The starting design is an 83-residue helical minibinder that meets its target, an HTH merR-type domain-containing protein from Floricoccus, at two patches.

Target sequence: MYISEFVKNQSTTLDTVKFYIKNGLLTPEKDGSWYVFGEQDAGDFKNIVELKELGFSIKAIKRIKELHSTSCSTDEQWMENLSIVTDELADIDSKIAELMKRKIKLDKIRTELKEKLRRQDV

Starting binder sequence: MTRIEKLIAELEKEKDETKSINMKGFHQAGISILRILLKLEEEAEDEETKELIQKEVDELLELMEELEPGVDKQDNSVLKFFI

Folding the sequences together gives this model.
Amino acid sequence: MYISEFVKNQSTTLDTVKFYIKNGLLTPEKDGSWYVFGEQDAGDFKNIVELKELGFSIKAIKRIKELHSTSCSTDEQWMENLSIVTDELADIDSKIAELMKRKIKLDKIRTELKEKLRRQDV
Amino acid sequence: MTRIEKLIAELEKEKDETKSINMKGFHQAGISILRILLKLEEEAEDEETKELIQKEVDELLELMEELEPGVDKQDNSVLKFFI
Repeated sequence: MYISEFVKNQSTTLDTVKFYIKNGLLTPEKDGSWYVFGEQDAGDFKNIVELKELGFSIKAIKRIKELHSTSCSTDEQWMENLSIVTDELADIDSKIAELMKRKIKLDKIRTELKEKLRRQDV
Repeated sequence: MTRIEKLIAELEKEKDETKSINMKGFHQAGISILRILLKLEEEAEDEETKELIQKEVDELLELMEELEPGVDKQDNSVLKFFI
């Protein structure tokens, strides 16, 4: 199928598919000057989406895919993937800490506003 | 031991006792968030902030209780890309 139908079938955008091709995450075959998408491309797209939803960068997804294709079921794959996952978890923890601090600050503001509104009831 | 430290110890025990990989991950996620809250509690300089942190602990425990019934039903299809 050509790109317009592929975009529709994956419920995505043209810009997203073009971006994944540009970055080497999708490698559809060409028929002349047109990309032709098959079942492998649909599977690859779904895999990329799943990894993106876990928060991995394009660079990380590309490396995870490379290791799976070249070093599958090896200590090398597992060691590097452990490092990639550990770094992502640390980034997530850093973001959670920042959001918790922000939430606490907003809760203090909300508490003060509720107190002012209660006291104005006189 | 503080309340947060006690809760971490309880979740570590539950994580170690379960054979479910999904439940181990679920408990580990809760432990990780509790450790962040523990650090924020240790850094807190006023009682109002410590009370708000305890409120966050309560909300986390409530959320974990709501999510737990569905944890073992989750598909871990992503794992195959890492192994």

At one patch, the binder's second and third helices lie along the target helix that runs through D93, M100 and K108. At the other, binder residues V78, F81 and F82 rest against a largely hydrophobic site around target L51, while the terminal I83 hydrogen bonds to target S73 and W78.

All structures here are models, and every verdict on binding is a prediction drawn from them, with nothing measured. Each design is made from the best one so far, called the reference, and compared with it. Mutations are always in the binder.

Should the binder carry I83S, its predicted affinity will fall sharply. The terminal isoleucine hydrogen bonds through the backbone and packs against target W78. Serine keeps the backbone but loses the hydrophobic bulk, which may help seat the chain end. The variant cannot be placed reliably, so its own contacts are unknown.

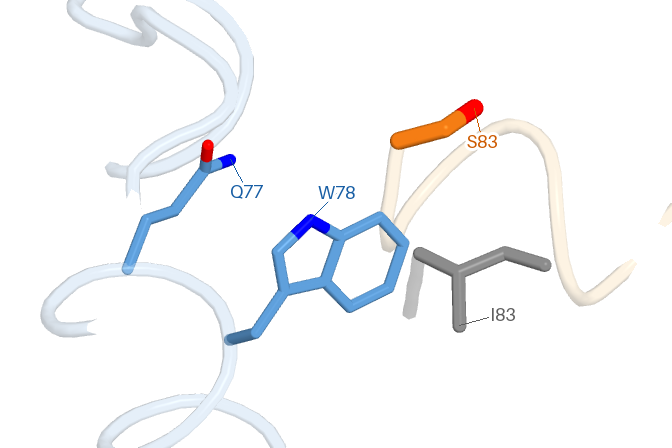
I83S beside target Q77 and W78, with the old side chain in gray, the new one in orange and target residues in blue. Only one of the repeated predictions is pictured each time, with dashes for its possible hydrogen bonds; the text goes by what most predictions agree on, which may be fewer bonds.

If you make D46W, predicted binding goes down. D46 sits in a binder loop and forms a salt bridge with target K108. Tryptophan removes the charge and adds a large ring, and either could be responsible, since the model finds no dependable binding mode.

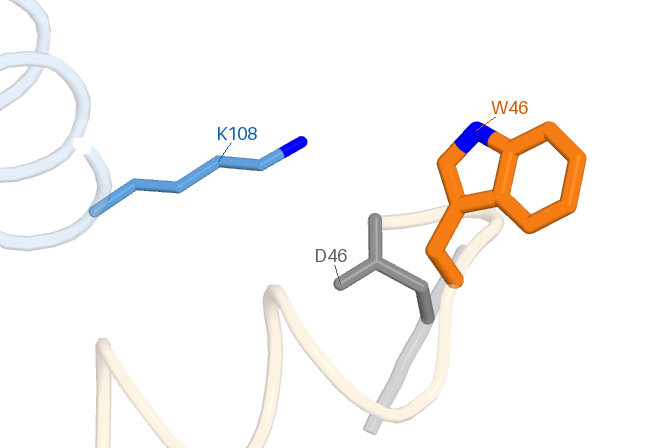
D46W with target K108.

Against the reference, the design with I36R, T49Y and E56Q loses on predicted affinity. Binder I36 packs against target D93, I96 and A97, T49 hydrogen bonds to target K108, and E56 pairs with target K103. All three interactions are put at risk together, and the resulting pose is too uncertain to show which matters.

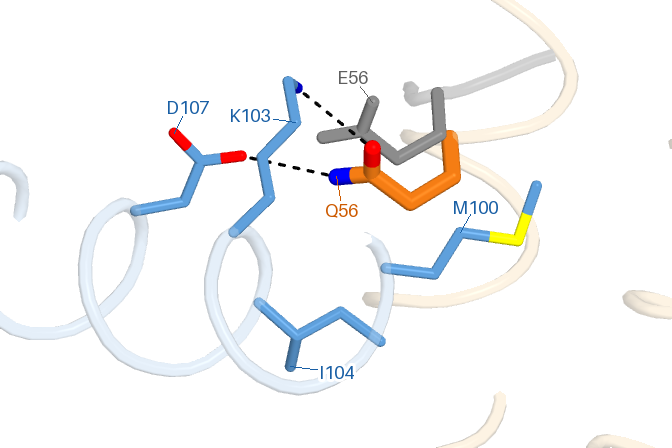
E56Q with target M100, K103, I104 and D107.

With V78K on the binder, predicted affinity is greatly decreased. This fourth-helix valine lies against target E50, L51 and L54. Although lysine might pair with the glutamate, it would also bring a charge up to two leucines, a plausible reason that no convincing complex emerges.

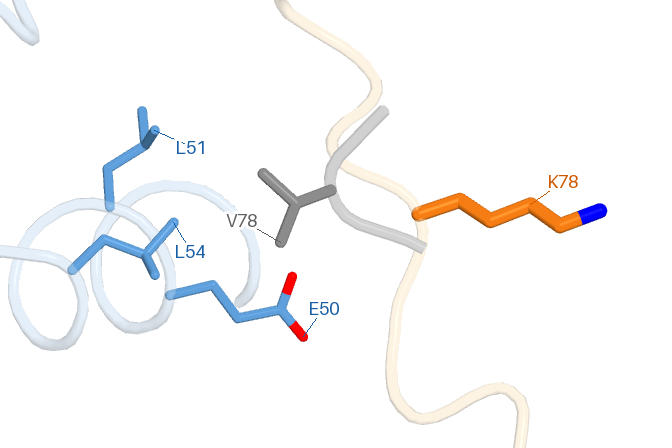
V78K with target E50, L51 and L54.

Consider F81W. Relative to the reference, predicted affinity is raised. The phenylalanine, also in the fourth helix, touches only target N47 and L51. Tryptophan keeps both, extends to target D44, I48, I64, K65 and H68, and makes a backbone hydrogen bond with target Q77. The larger ring appears to occupy room that was going unused. Nearby, binder D75 gains a salt bridge with target K46, though it also nears the like-charged E50, and binder I83 loses its packing on target W78. This design becomes the reference.

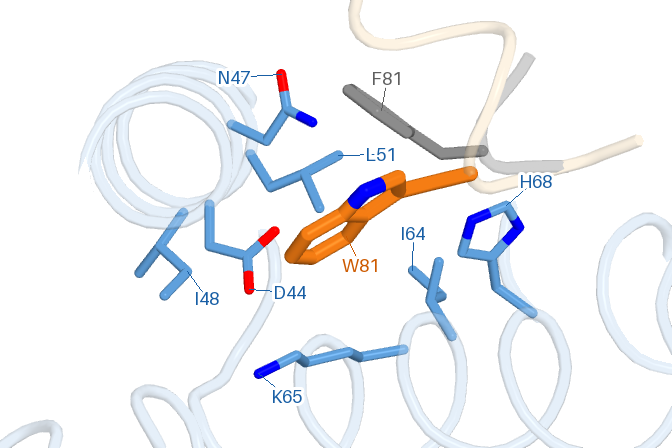
F81W among target D44, N47, I48, L51, I64, K65 and H68.

With I33F, L37R and E56L, the binder likely ranks below the reference. F33 picks up target I96, but R37 gives up the leucine's contact with target M100. L56 packs against target M100, K103 and I104 at the price of the salt bridge to K103. The new hydrophobic contacts seem not to repay these losses, though the mutations cannot be judged separately.

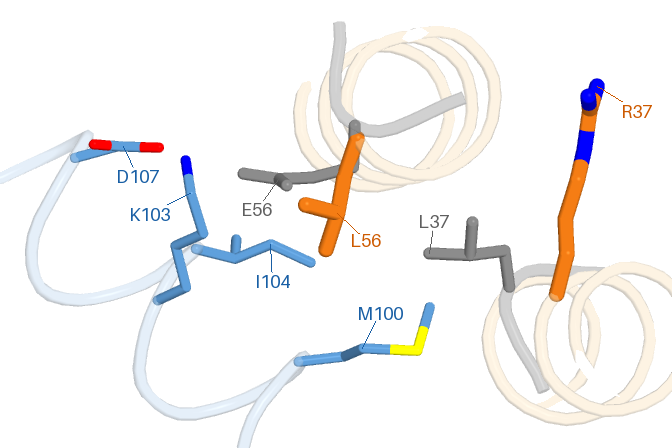
E56L and L37R with target M100, K103, I104 and D107.

Should the binder carry W81E, its affinity is expected to drop steeply. Glutamate replaces the broad ring with a charge, in a site that includes target I48, L51 and I64 and the acidic D44. No trustworthy pose results, consistent with a pocket that needs a large, mostly nonpolar occupant.

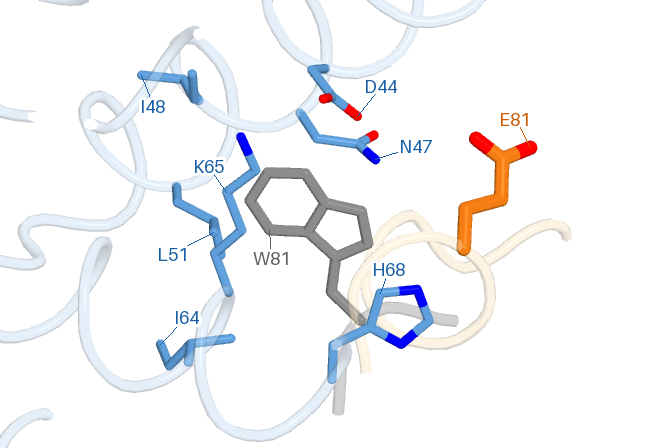
W81E, laid onto the earlier design's pose, among target D44, N47, I48, L51, I64, K65 and H68.

If you make L37V, L40F and L52Y together, predicted binding goes up. In the second helix, V37 only grazes target M100, but F40 spans target A97, M100 and K101, where leucine reached K101 alone. In the third, Y52 keeps target D107 and K108 and trades I104 for T111. Aromatic rings can lie flat along a helix and against the hydrocarbon stems of lysines, which may explain the gain. The credit belongs to the set, and all three pass into the new reference.

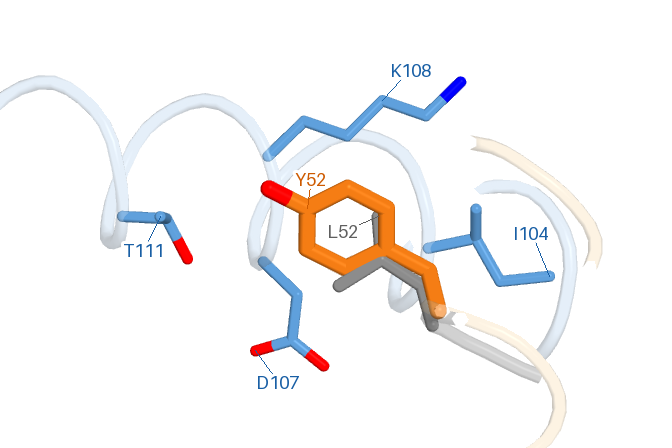
L52Y with target I104, D107, K108 and T111.

Against the reference, the K6E variant roughly ties on predicted affinity. Neither residue at this first-helix position makes a lasting contact with the target, so the charge reversal has little to act on. The reference keeps K6.

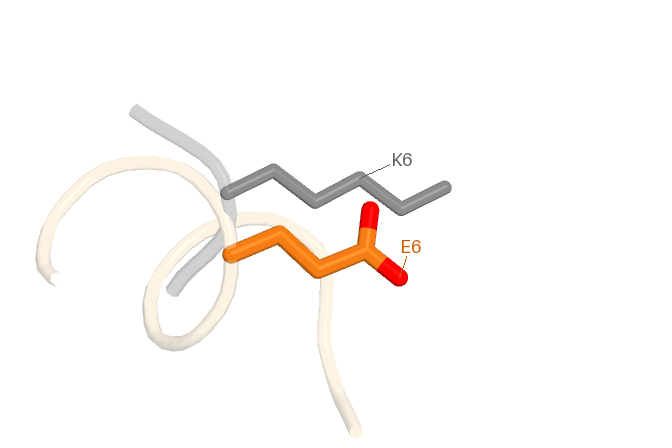
K6E, with no target residue close enough to be drawn.

With W81F on the binder, computed affinity is decreased. The restored phenylalanine packs only against target N47, and a new hydrogen bond from binder S77 to target E50 does not compensate. The reversal supports the idea that this pocket rewards tryptophan's reach beyond simply having an aromatic ring.

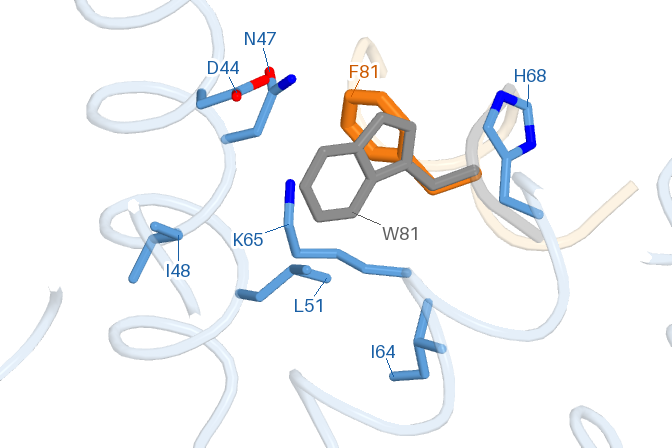
W81F among target D44, N47, I48, L51, I64, K65 and H68.

Consider E56W. Predicted affinity is lowered. Tryptophan packs against target M100 and K103, as the glutamate does. It removes a likely repulsion with target D107, but also the salt bridge to K103. The extra bulk finds no new partners and apparently cannot replace the polar interaction.

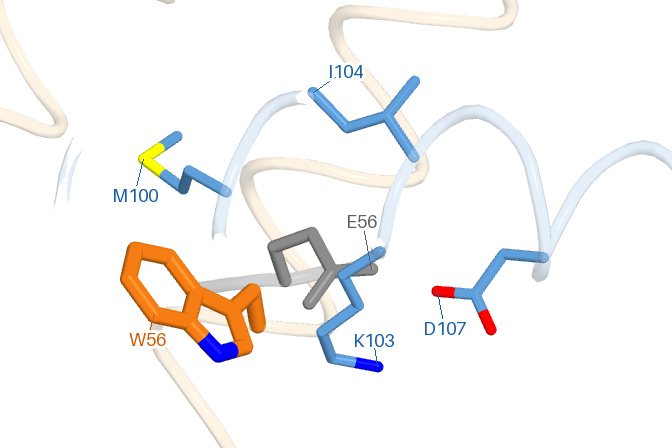
E56W with target M100, K103, I104 and D107.

With I36F, T49A and D75M, the binder likely ranks far below the reference. F36 keeps target D93 and A97 but loses I96. A49 cannot make the threonine's hydrogen bond to target K108, and M75 gives up the salt bridge to target K46. Both patches lose something, and the penalty may be cumulative.

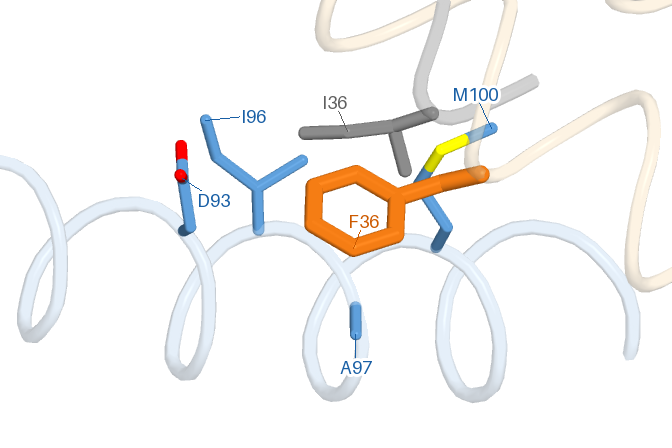
I36F with target D93, I96, A97 and M100.

Should the binder carry A9E, Y52L and I53V, its predicted affinity will fall a long way. Position 9 stays clear of the target, and position 53 just brushes target I104 with either residue. L52 keeps target D107 and K108 but no longer reaches T111. That hints at a role for the tyrosine, although one lost contact hardly explains so large a drop in a triple mutant.

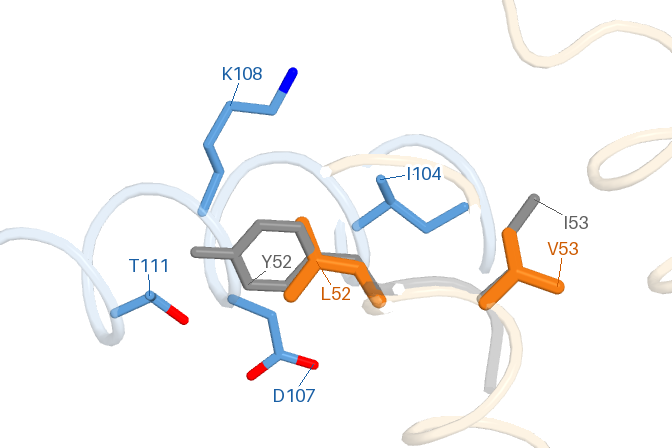
Y52L and I53V with target I104, D107, K108 and T111.

If you make I36M, V78I and F82L, modeled binding goes down. M36 and I78 keep the partners of the residues they replace. L82 holds on to target I64 and N81 but loses L51, F56 and V85. An underfilled pocket at binder position 82 is the likeliest cause, though this design does not isolate it.

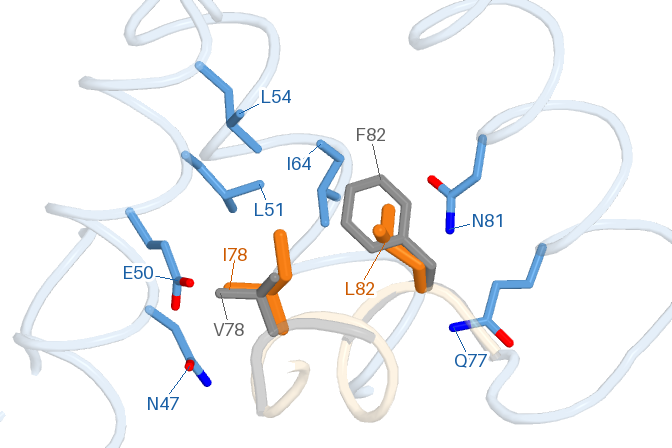
F82L and V78I with target N47, E50, L51, L54, I64, Q77 and N81.

Against the reference, the E56T variant wins on predicted affinity. Threonine still packs against target M100 and K103, replaces the salt bridge with a hydrogen bond to K103, and puts no negative charge beside target D107. Binder F40 also gains target I104. Losing the charge seems insufficient alone, because tryptophan, and leucine and glutamine in their combinations, did that too. A compact side chain that retains a polar link to the lysine appears to be what fits. T56 joins the reference.

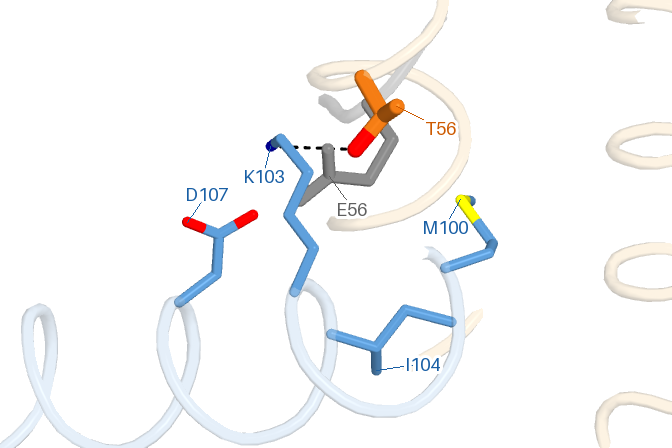
E56T with target M100, K103, I104 and D107.

With E10K on the binder, predicted affinity is about matched to the reference. This is another first-helix charge reversal where neither side chain engages the target, and E10 stays.

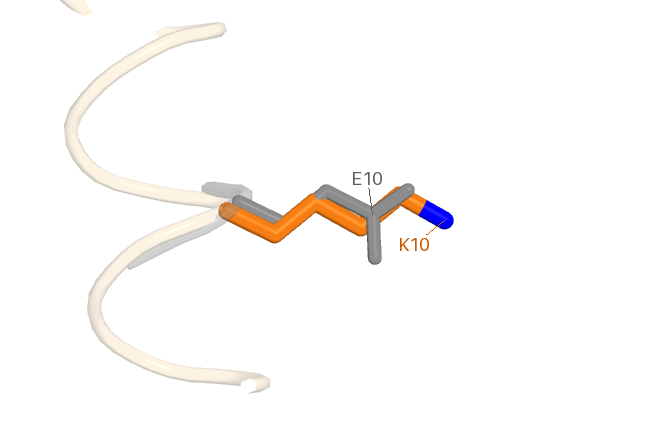
E10K, with no target residue close enough to be drawn.

Consider H27Y, K80D and I83T. Predicted affinity is greatly lowered. Position 27 has no stable target contact before or after. D80 keeps the backbone hydrogen bond to target H68, and T83 keeps those to target S73 and W78. Binder D75 loses its salt bridge with target K46, but the contacts otherwise say little about the size of the loss.

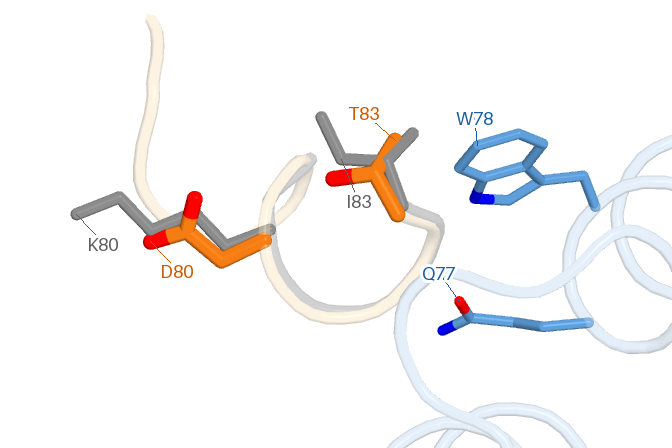
I83T and K80D, with target Q77 and W78.

With E66V, K80D and I83T, the binder likely ranks far below the reference. Position 66, in the third helix, makes no lasting target contact. The backbone bonds at 80 and 83 again survive, while binder V37 slips off target M100. Two large losses sharing K80D and I83T point toward that pair without separating its members, and I83T echoes the earlier small polar replacement, I83S.

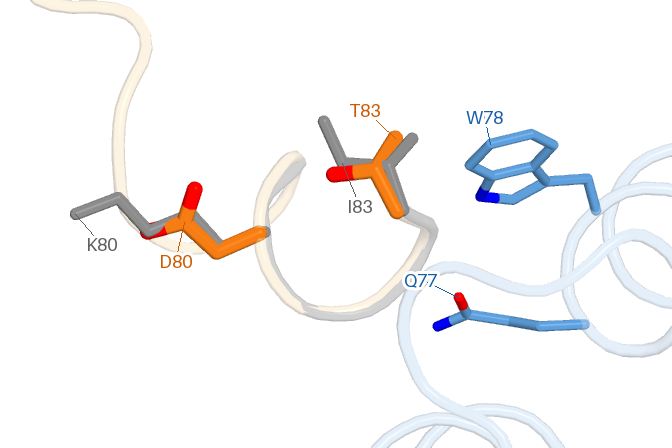
I83T and K80D from the design with E66V, with target Q77 and W78.

Should the binder carry K80L, its predicted affinity will fall. The backbone hydrogen bond to target H68 remains. Elsewhere, binder T49 loses its bond to target K108 and binder S77 gains one to target N47. The lysine may help indirectly, through its charge or the shape of the fourth helix, but the contacts do not settle this.

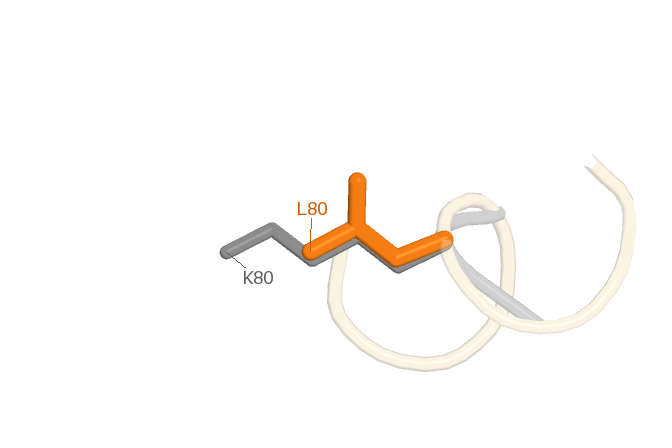
K80L, with no target residue close enough to be drawn.

The best design overall carries L37V, L40F, L52Y, E56T and F81W. It is predicted to bind far better than the start, and its interface is modeled with confidence.

Final binder sequence: MTRIEKLIAELEKEKDETKSINMKGFHQAGISILRIVLKFEEEAEDEETKEYIQKTVDELLELMEELEPGVDKQDNSVLKWFI

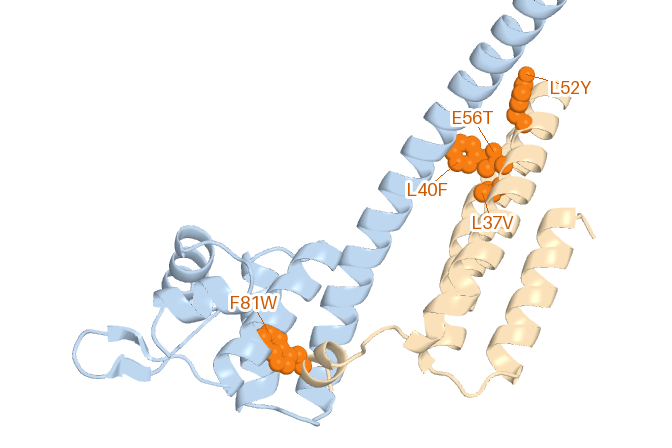
The whole final complex, with the target in pale blue, the binder in pale orange and the side chains that differ from the start as orange spheres.

For this target, the predictions favor a binder with large aromatics in the site around target L51 and I64: tryptophan at binder position 81 and, less certainly, phenylalanine at 82. Around them, they favor hydrophobic V78 and I83, lysine at 80, and D75 paired with target K46. They argue against a charge at 78 or 81, a smaller ring at 81, and a small polar residue at 83.

Along the target helix from D93 to T111, the favored binder packs with I36 and with V37, F40 and Y52, whose benefit is shown only as a group. In the final model, Y52 also hydrogen bonds to target T111. The target's lysines appear to want polar partners, with binder T56 and E59 at K103 and T49 at K108, and tryptophan is best avoided at binder positions 46 and 56. Charge reversals at binder positions 6 and 10, away from the interface, are predicted to make little difference.